# Substitutions in a minibinder against a phage terminase small subunit

A tryptophan sits on one of the target's helices, in a site that mixes hydrophobic side chains with amides and charged groups. The target is the P27 family phage terminase small subunit from Enterococcus cecorum, and the 65-residue minibinder meets it with two helices. All structures and binding outcomes here are computed predictions, not measurements.

Target sequence: MAKDVLNEKTILDQTRMIMKNKNTYDSSYNRILKLYATTLHQFLLLNKQWQDSGYQTYITTDNGGIKKNPLLEQLNVLRKDVITLSDRLMLNPKTAKEVAKIEPPPKKSVFANLLADDTDD

Starting binder: MSDEDDELFLRLIQKMLEAYDAMVKAVDAFDDGDEEEYEEYLKKAIEYAEEVMELMEEVSRRRKS

## F9Y + Y20H

How does F9Y + Y20H compare with the starting design in predicted affinity?

It falls short. On the binder's first helix, Y9 keeps target L6, Q14 and I18 but loses I11, while H20 touches target F43, L75 and R79 as tyrosine does. An added hydroxyl and a smaller, more polar ring may each suit these largely hydrophobic patches less well.

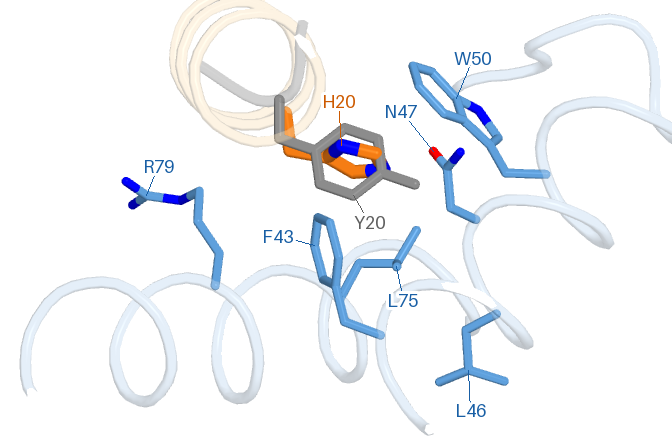
Y20H beside target F43, L75 and R79, with the old side chain gray, the new one orange and target residues blue. Here and below, any dashes link polar atoms that lie close in one sampled model; only those that persist from model to model count as bonds in the text.

## I13E + M16Y + V24R

Would I13E + M16Y + V24R strengthen the modelled grip?

No, it weakens greatly, and no reliable bound arrangement emerges. In the starting binder, I13 lies against target L40, M16 covers target L40, F43 and L44, and V24 grazes target N76. A charge or a bulky ring on that hydrophobic patch could be responsible.

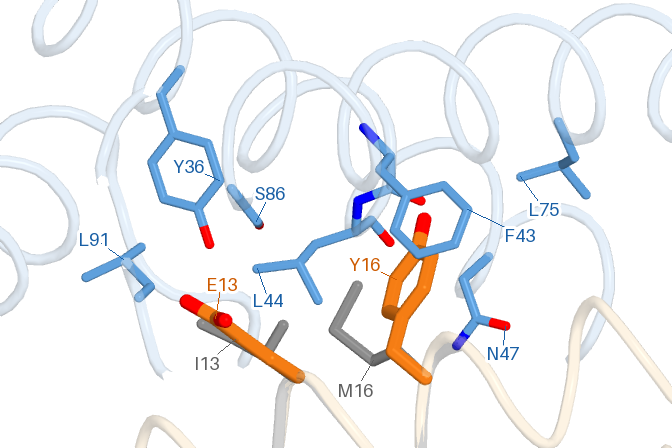
M16Y and I13E laid onto the earlier pose, near target Y36, F43 and L44.

## F9Q + L12V + I46M

Suppose someone swaps in F9Q + L12V + I46M. Is that an upgrade for predicted binding?

No, it is a large downgrade, with the binder's placement uncertain. Beforehand, F9 nestles among target L6, I11, Q14 and I18, L12 brushes target L6, and I46 leans on target Y55. Losing the aromatic ring is a plausible but unisolated cause.

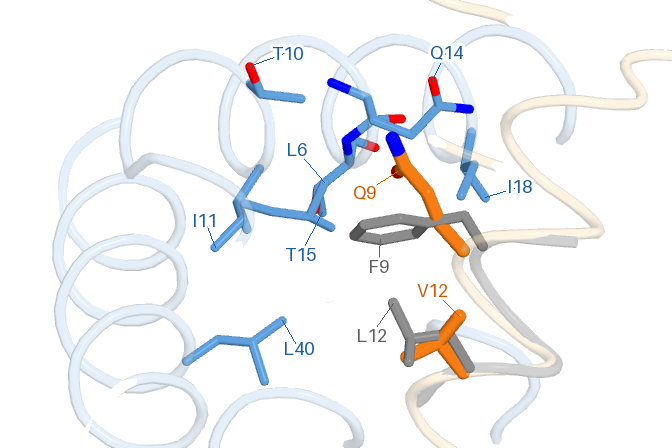
F9Q and L12V laid onto the earlier pose, near target L6, I11, Q14 and I18.

## Y20W + D31I

Which word fits the predicted binding of Y20W + D31I: stronger or weaker?

Weaker, and the mutant's contacts cannot be trusted. Tryptophan may crowd the space Y20 fills among target F43, L75 and R79. Isoleucine also cannot reproduce D31's hydrogen bond to target Y58 or its salt bridge with target K68.

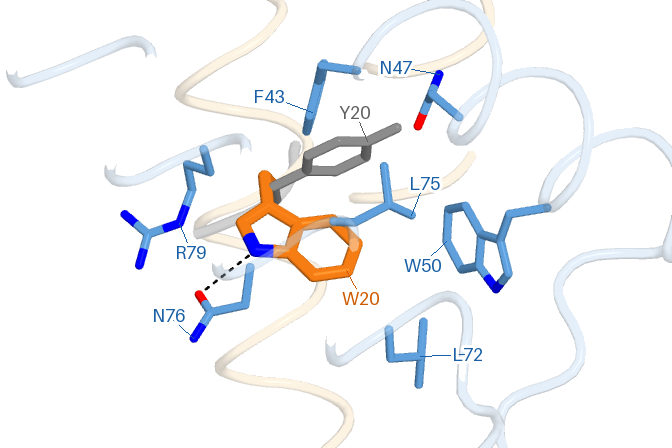
Y20W among target F43, W50, L75 and R79.

## D21E

Could you assess whether D21E makes a better or a worse binder in the predictions?

Neither; it stays comparable. Binder D21 forms a salt bridge with target R79, whereas the longer glutamate hardly meets it, suggesting that the bridge contributes little. The starting design remains the best so far.

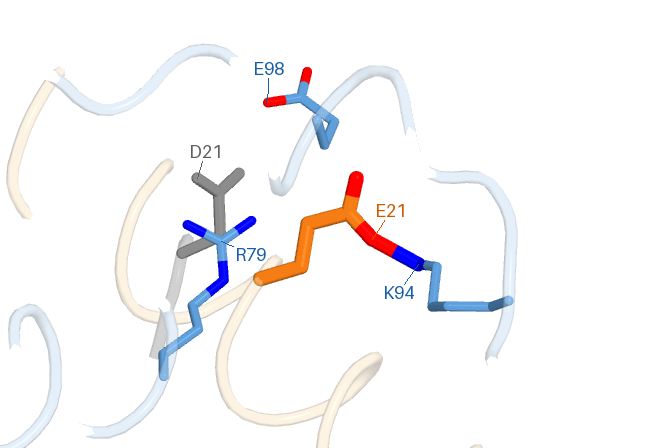
D21E with target R79, K94 and E98.

## M16L + A49S

How does the expected affinity of M16L + A49S compare with that of the best design so far?

It is far higher, and both substitutions carry forward. Binder L16 keeps target F43 and L44 and trades L40 for N47. On the second helix, A49's contact with target Y55 gives way to hydrogen bonds from S49 to target N47 and, through backbone, Q51. Binder V24 also settles against target N76, and L42 against target W50 and T57. The helices may seat more closely, though neither substitution can claim that alone.

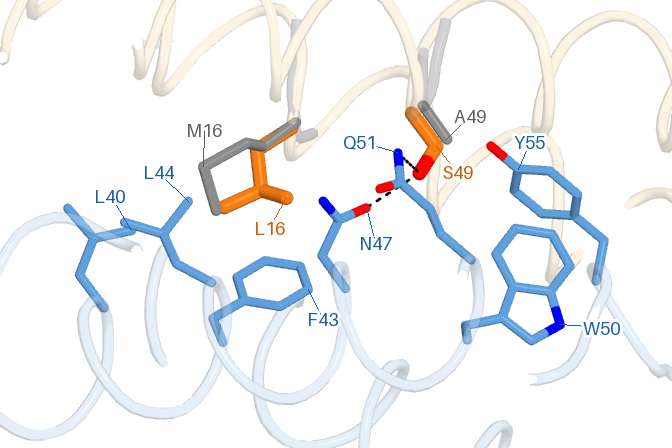
M16L and A49S with target F43, L44, N47 and Q51.

## V24E

Would V24E strengthen the predicted hold on the target?

Yes, and it is kept. Like valine, E24 rests against target N76, but its carboxylate adds a hydrogen bond to that amide. This apparently helps outweigh the like charge of nearby target E73 and the loss of binder D31's bond to target Y58.

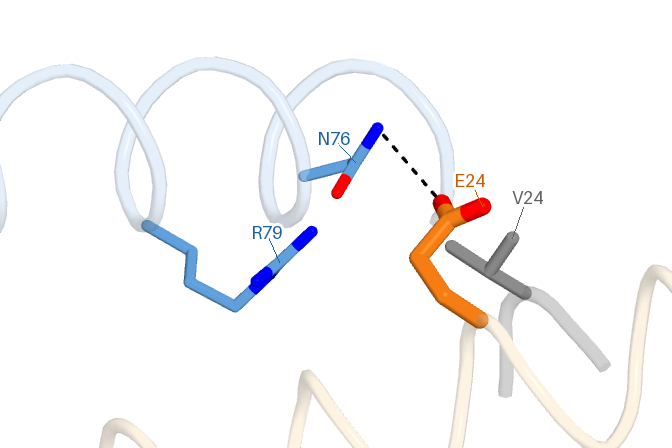
V24E beside target N76 and R79.

## D21L + D31E + E50D

Suppose D21L + D31E + E50D goes in. Is that an upgrade?

Yes, a predicted upgrade, and all three stay. Binder L21 replaces the salt bridge to target R79 with packing, which arginine's long hydrocarbon stem allows. Binder D50 hydrogen-bonds to target Q51 and Y55, where glutamate bonds only to Y55. Position 31 merely skims target Y58 either way, so the other two look likelier contributors.

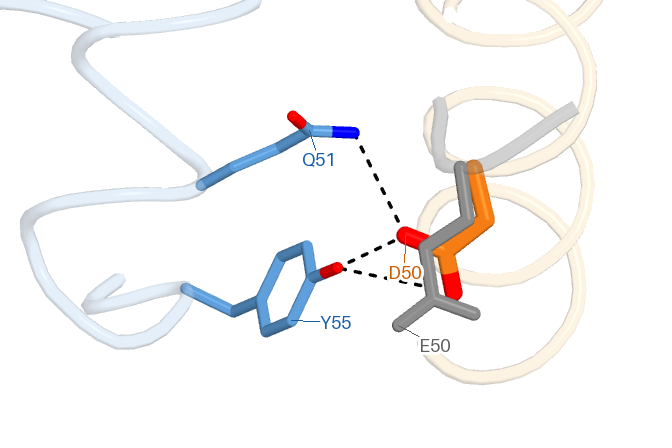
E50D beside target Q51 and Y55.

## D6N + D50K

Is modelled binding stronger or weaker with D6N + D50K?

Neither; it is about equal, and the mutant is set aside. Binder N6 keeps target Q14 and I18 but drops the hydrogen bond to N21. Binder K50 gives up both of aspartate's hydrogen bonds and lies against target Y55. These bonds seem dispensable, perhaps because water competes for them.

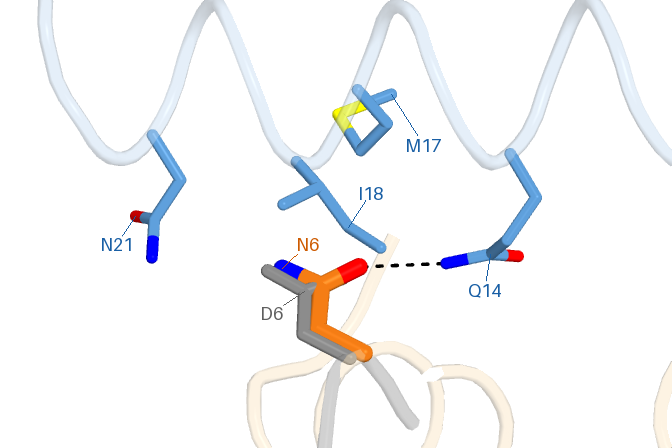
D6N with target Q14, I18 and N21.

## D50K + S60M

Would you judge D50K + S60M a better or a worse binder?

Neither; predicted binding is comparable, and the pair is not kept. Binder K50 again swaps hydrogen bonds for packing against target Y55. Binder M60 reaches target D4, V5 and L6, where serine only grazes L6. Added contact need not bring a net gain.

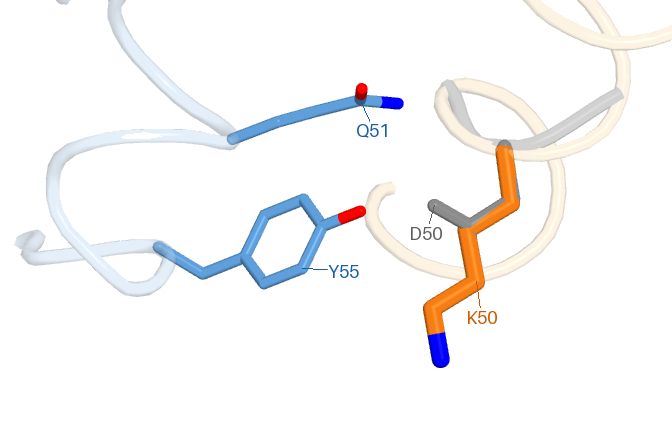
D50K beside target Q51 and Y55.

## Y20R + D50E + V52T

Where does Y20R + D50E + V52T stand against the best design so far in computed affinity?

It falls far short, with no dependable pose. Binder Y20 fits among target F43, W50, L75 and R79 and hydrogen-bonds to N47, so arginine would remove a ring and bring positive charge near R79. That is the likeliest cause, since earlier designs accommodate E50, and V52 scarcely meets target L44 and N47.

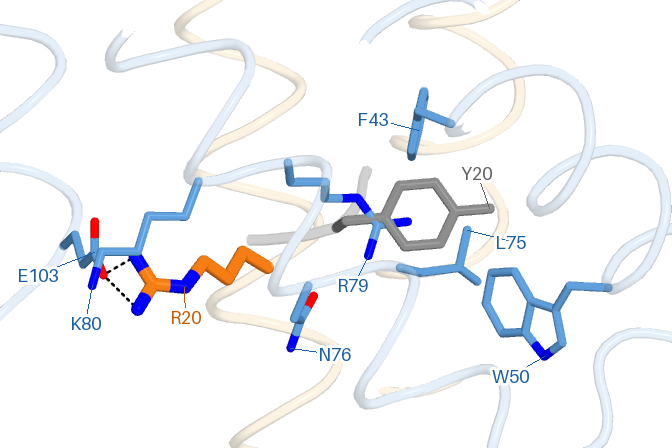
Y20R with target F43, W50, L75 and R79.

## I13V + M56N

Would I13V + M56N tighten the modelled grip?

Yes, and both carry forward. The smaller V13 still reaches target L40. Binder M56 lies against target V5, L6 and L44, whereas N56 keeps V5 and hydrogen-bonds to the backbone of target D4 and L6. An amide suits a loop's unpaired backbone groups, which may explain the gain, although the substitutions are not tested separately.

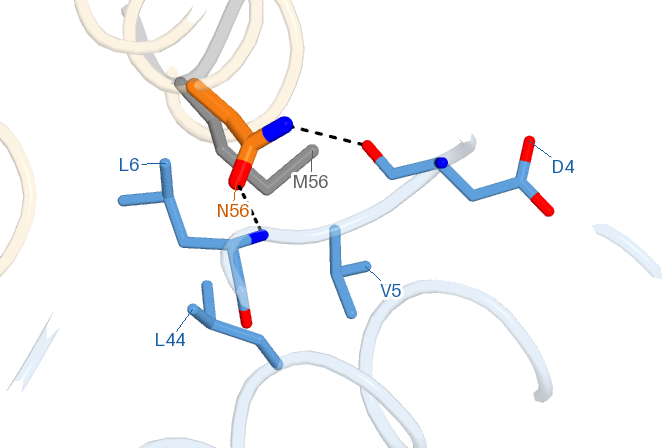
M56N with target D4, V5, L6 and L44.

## S2Y + L17E + F30M

Suppose the binder takes S2Y + L17E + F30M. Does that upgrade predicted binding?

No, it is a large downgrade. Binder L17 covers target R79, V82 and I83, but E17 keeps only I83, perhaps because charge suits this patch poorly. Binder M30 largely loses the ring's contact with target Y58, while position 2 stays marginal. The pose shifts, pulling binder L16 off target L44 and N47, and Y20 off target F43.

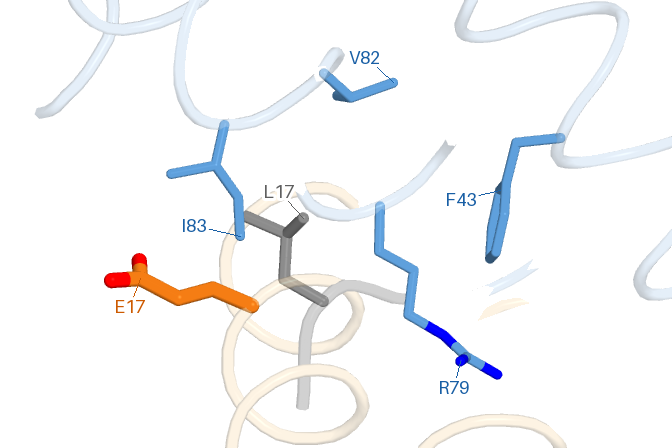
L17E with target R79, V82 and I83.

## M23Q + D50K + N56P

Stronger or weaker: which describes the expected binding of M23Q + D50K + N56P?

Much weaker. Binder M23 nestles against target W50, T57 and L72, whereas Q23 hydrogen-bonds to target R79 and the L72 backbone. Binder P56 touches target L6 but loses the loop hydrogen bonds and may distort its own helix. Binder K50, against target Y55, is tolerated in earlier mutants, so suspicion falls on the other two.

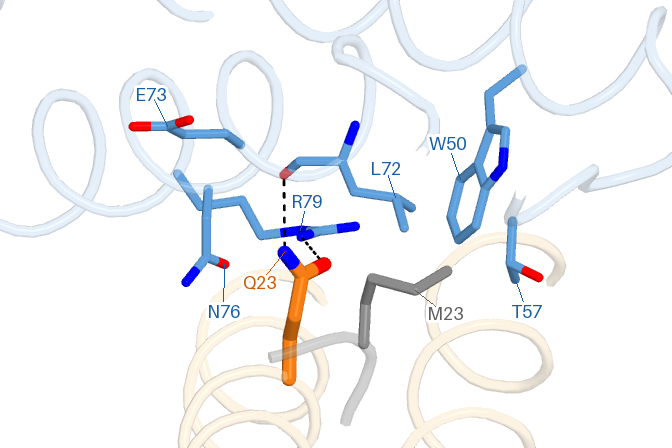
M23Q with target W50, L72, N76 and R79.

## E24S + L42N + A45V

Can you tell whether E24S + L42N + A45V gives a better or a worse binder?

It is predicted to be far worse. Binder S24 loses glutamate's hold on target N76, and N42 leaves target W50 and only skims T57. Binder V45 gains packing against W50, apparently too little to compensate, while Y38 loses its hydrogen bond to target T57.

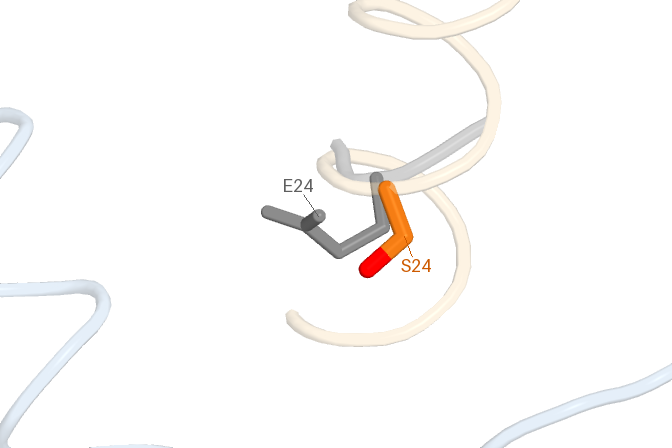
E24S with the old binder laid onto the new pose and no target residue close enough to draw.

## D50M

How does D50M compare with the best design so far in predicted affinity?

It matches closely and is not kept. Methionine rests on target Y55 in place of hydrogen bonds to Q51 and Y55, and binder S49 switches its bonding from Q51 to Y55. This lone substitution suggests that position 50 accepts either kind of contact.

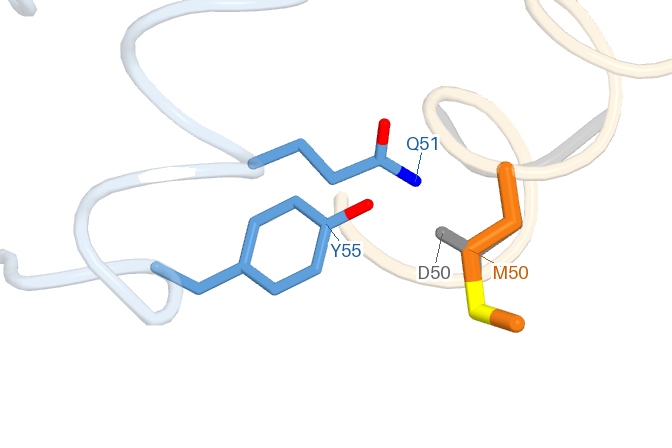
D50M beside target Q51 and Y55.

## L16A + D50A

Would L16A + D50A strengthen the computed grip?

No, it weakens sharply. Binder A16 retains target F43 but cannot reach L44 or N47, and A50 has only glancing contact with target Q51 and Y55. Given the tolerance at position 50, a gap at 16 is the likelier cause, though alanine at 50 also lacks the packing of lysine or methionine.

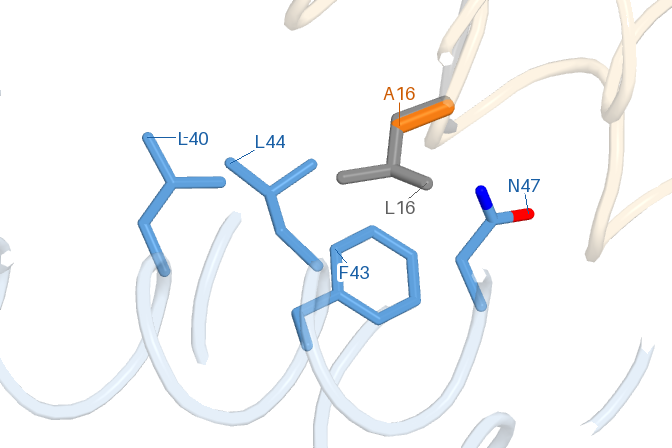
L16A with target L40, F43, L44 and N47.

## I13V + M16L + D21L + V24E + D31E + A49S + E50D + M56N

The best design overall carries these substitutions. It is predicted to bind far better than the start, with a confidently modelled interface.

Final binder: MSDEDDELFLRLVQKLLEAYLAMEKAVDAFEDGDEEEYEEYLKKAIEYSDEVMELNEEVSRRRKS

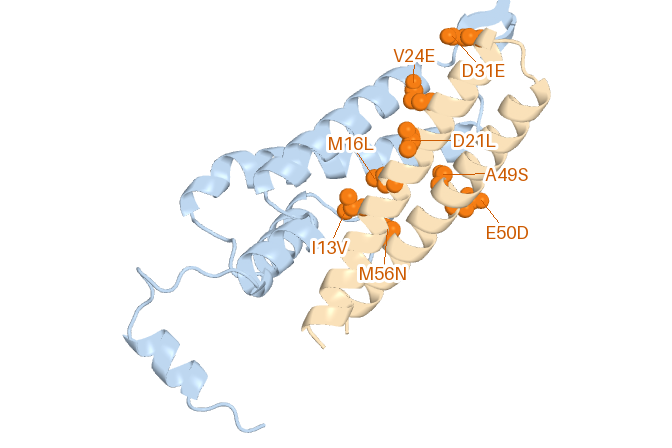
The final complex, with the target pale blue, the binder pale orange and side chains that differ from the start as orange spheres.

## What this target wants

The predictions favor a hydrophobic face on the binder's first helix: F9 against target I11 and I18, valine or isoleucine at 13, L16 against target F43 and L44, L17 against target V82 and I83, and Y20 and M23 beside target W50. Binder L42 and I46 meet that tryptophan from the second helix.

Around this core, they favor hydrogen bonds to the target's amides and loop backbone: binder E24 to target N76, S49 to target N47 and Q51, and N56 to target D4 and L6. Only E24's benefit is shown in isolation. Binder position 21 needs no salt bridge, and position 50 accepts varied side chains.

The predictions disfavor mutants that put charged or polar groups into the hydrophobic face, replace Y20, shrink L16 to alanine or place proline at 56. Each of those warnings rests on combined substitutions, so the individual blame remains an inference.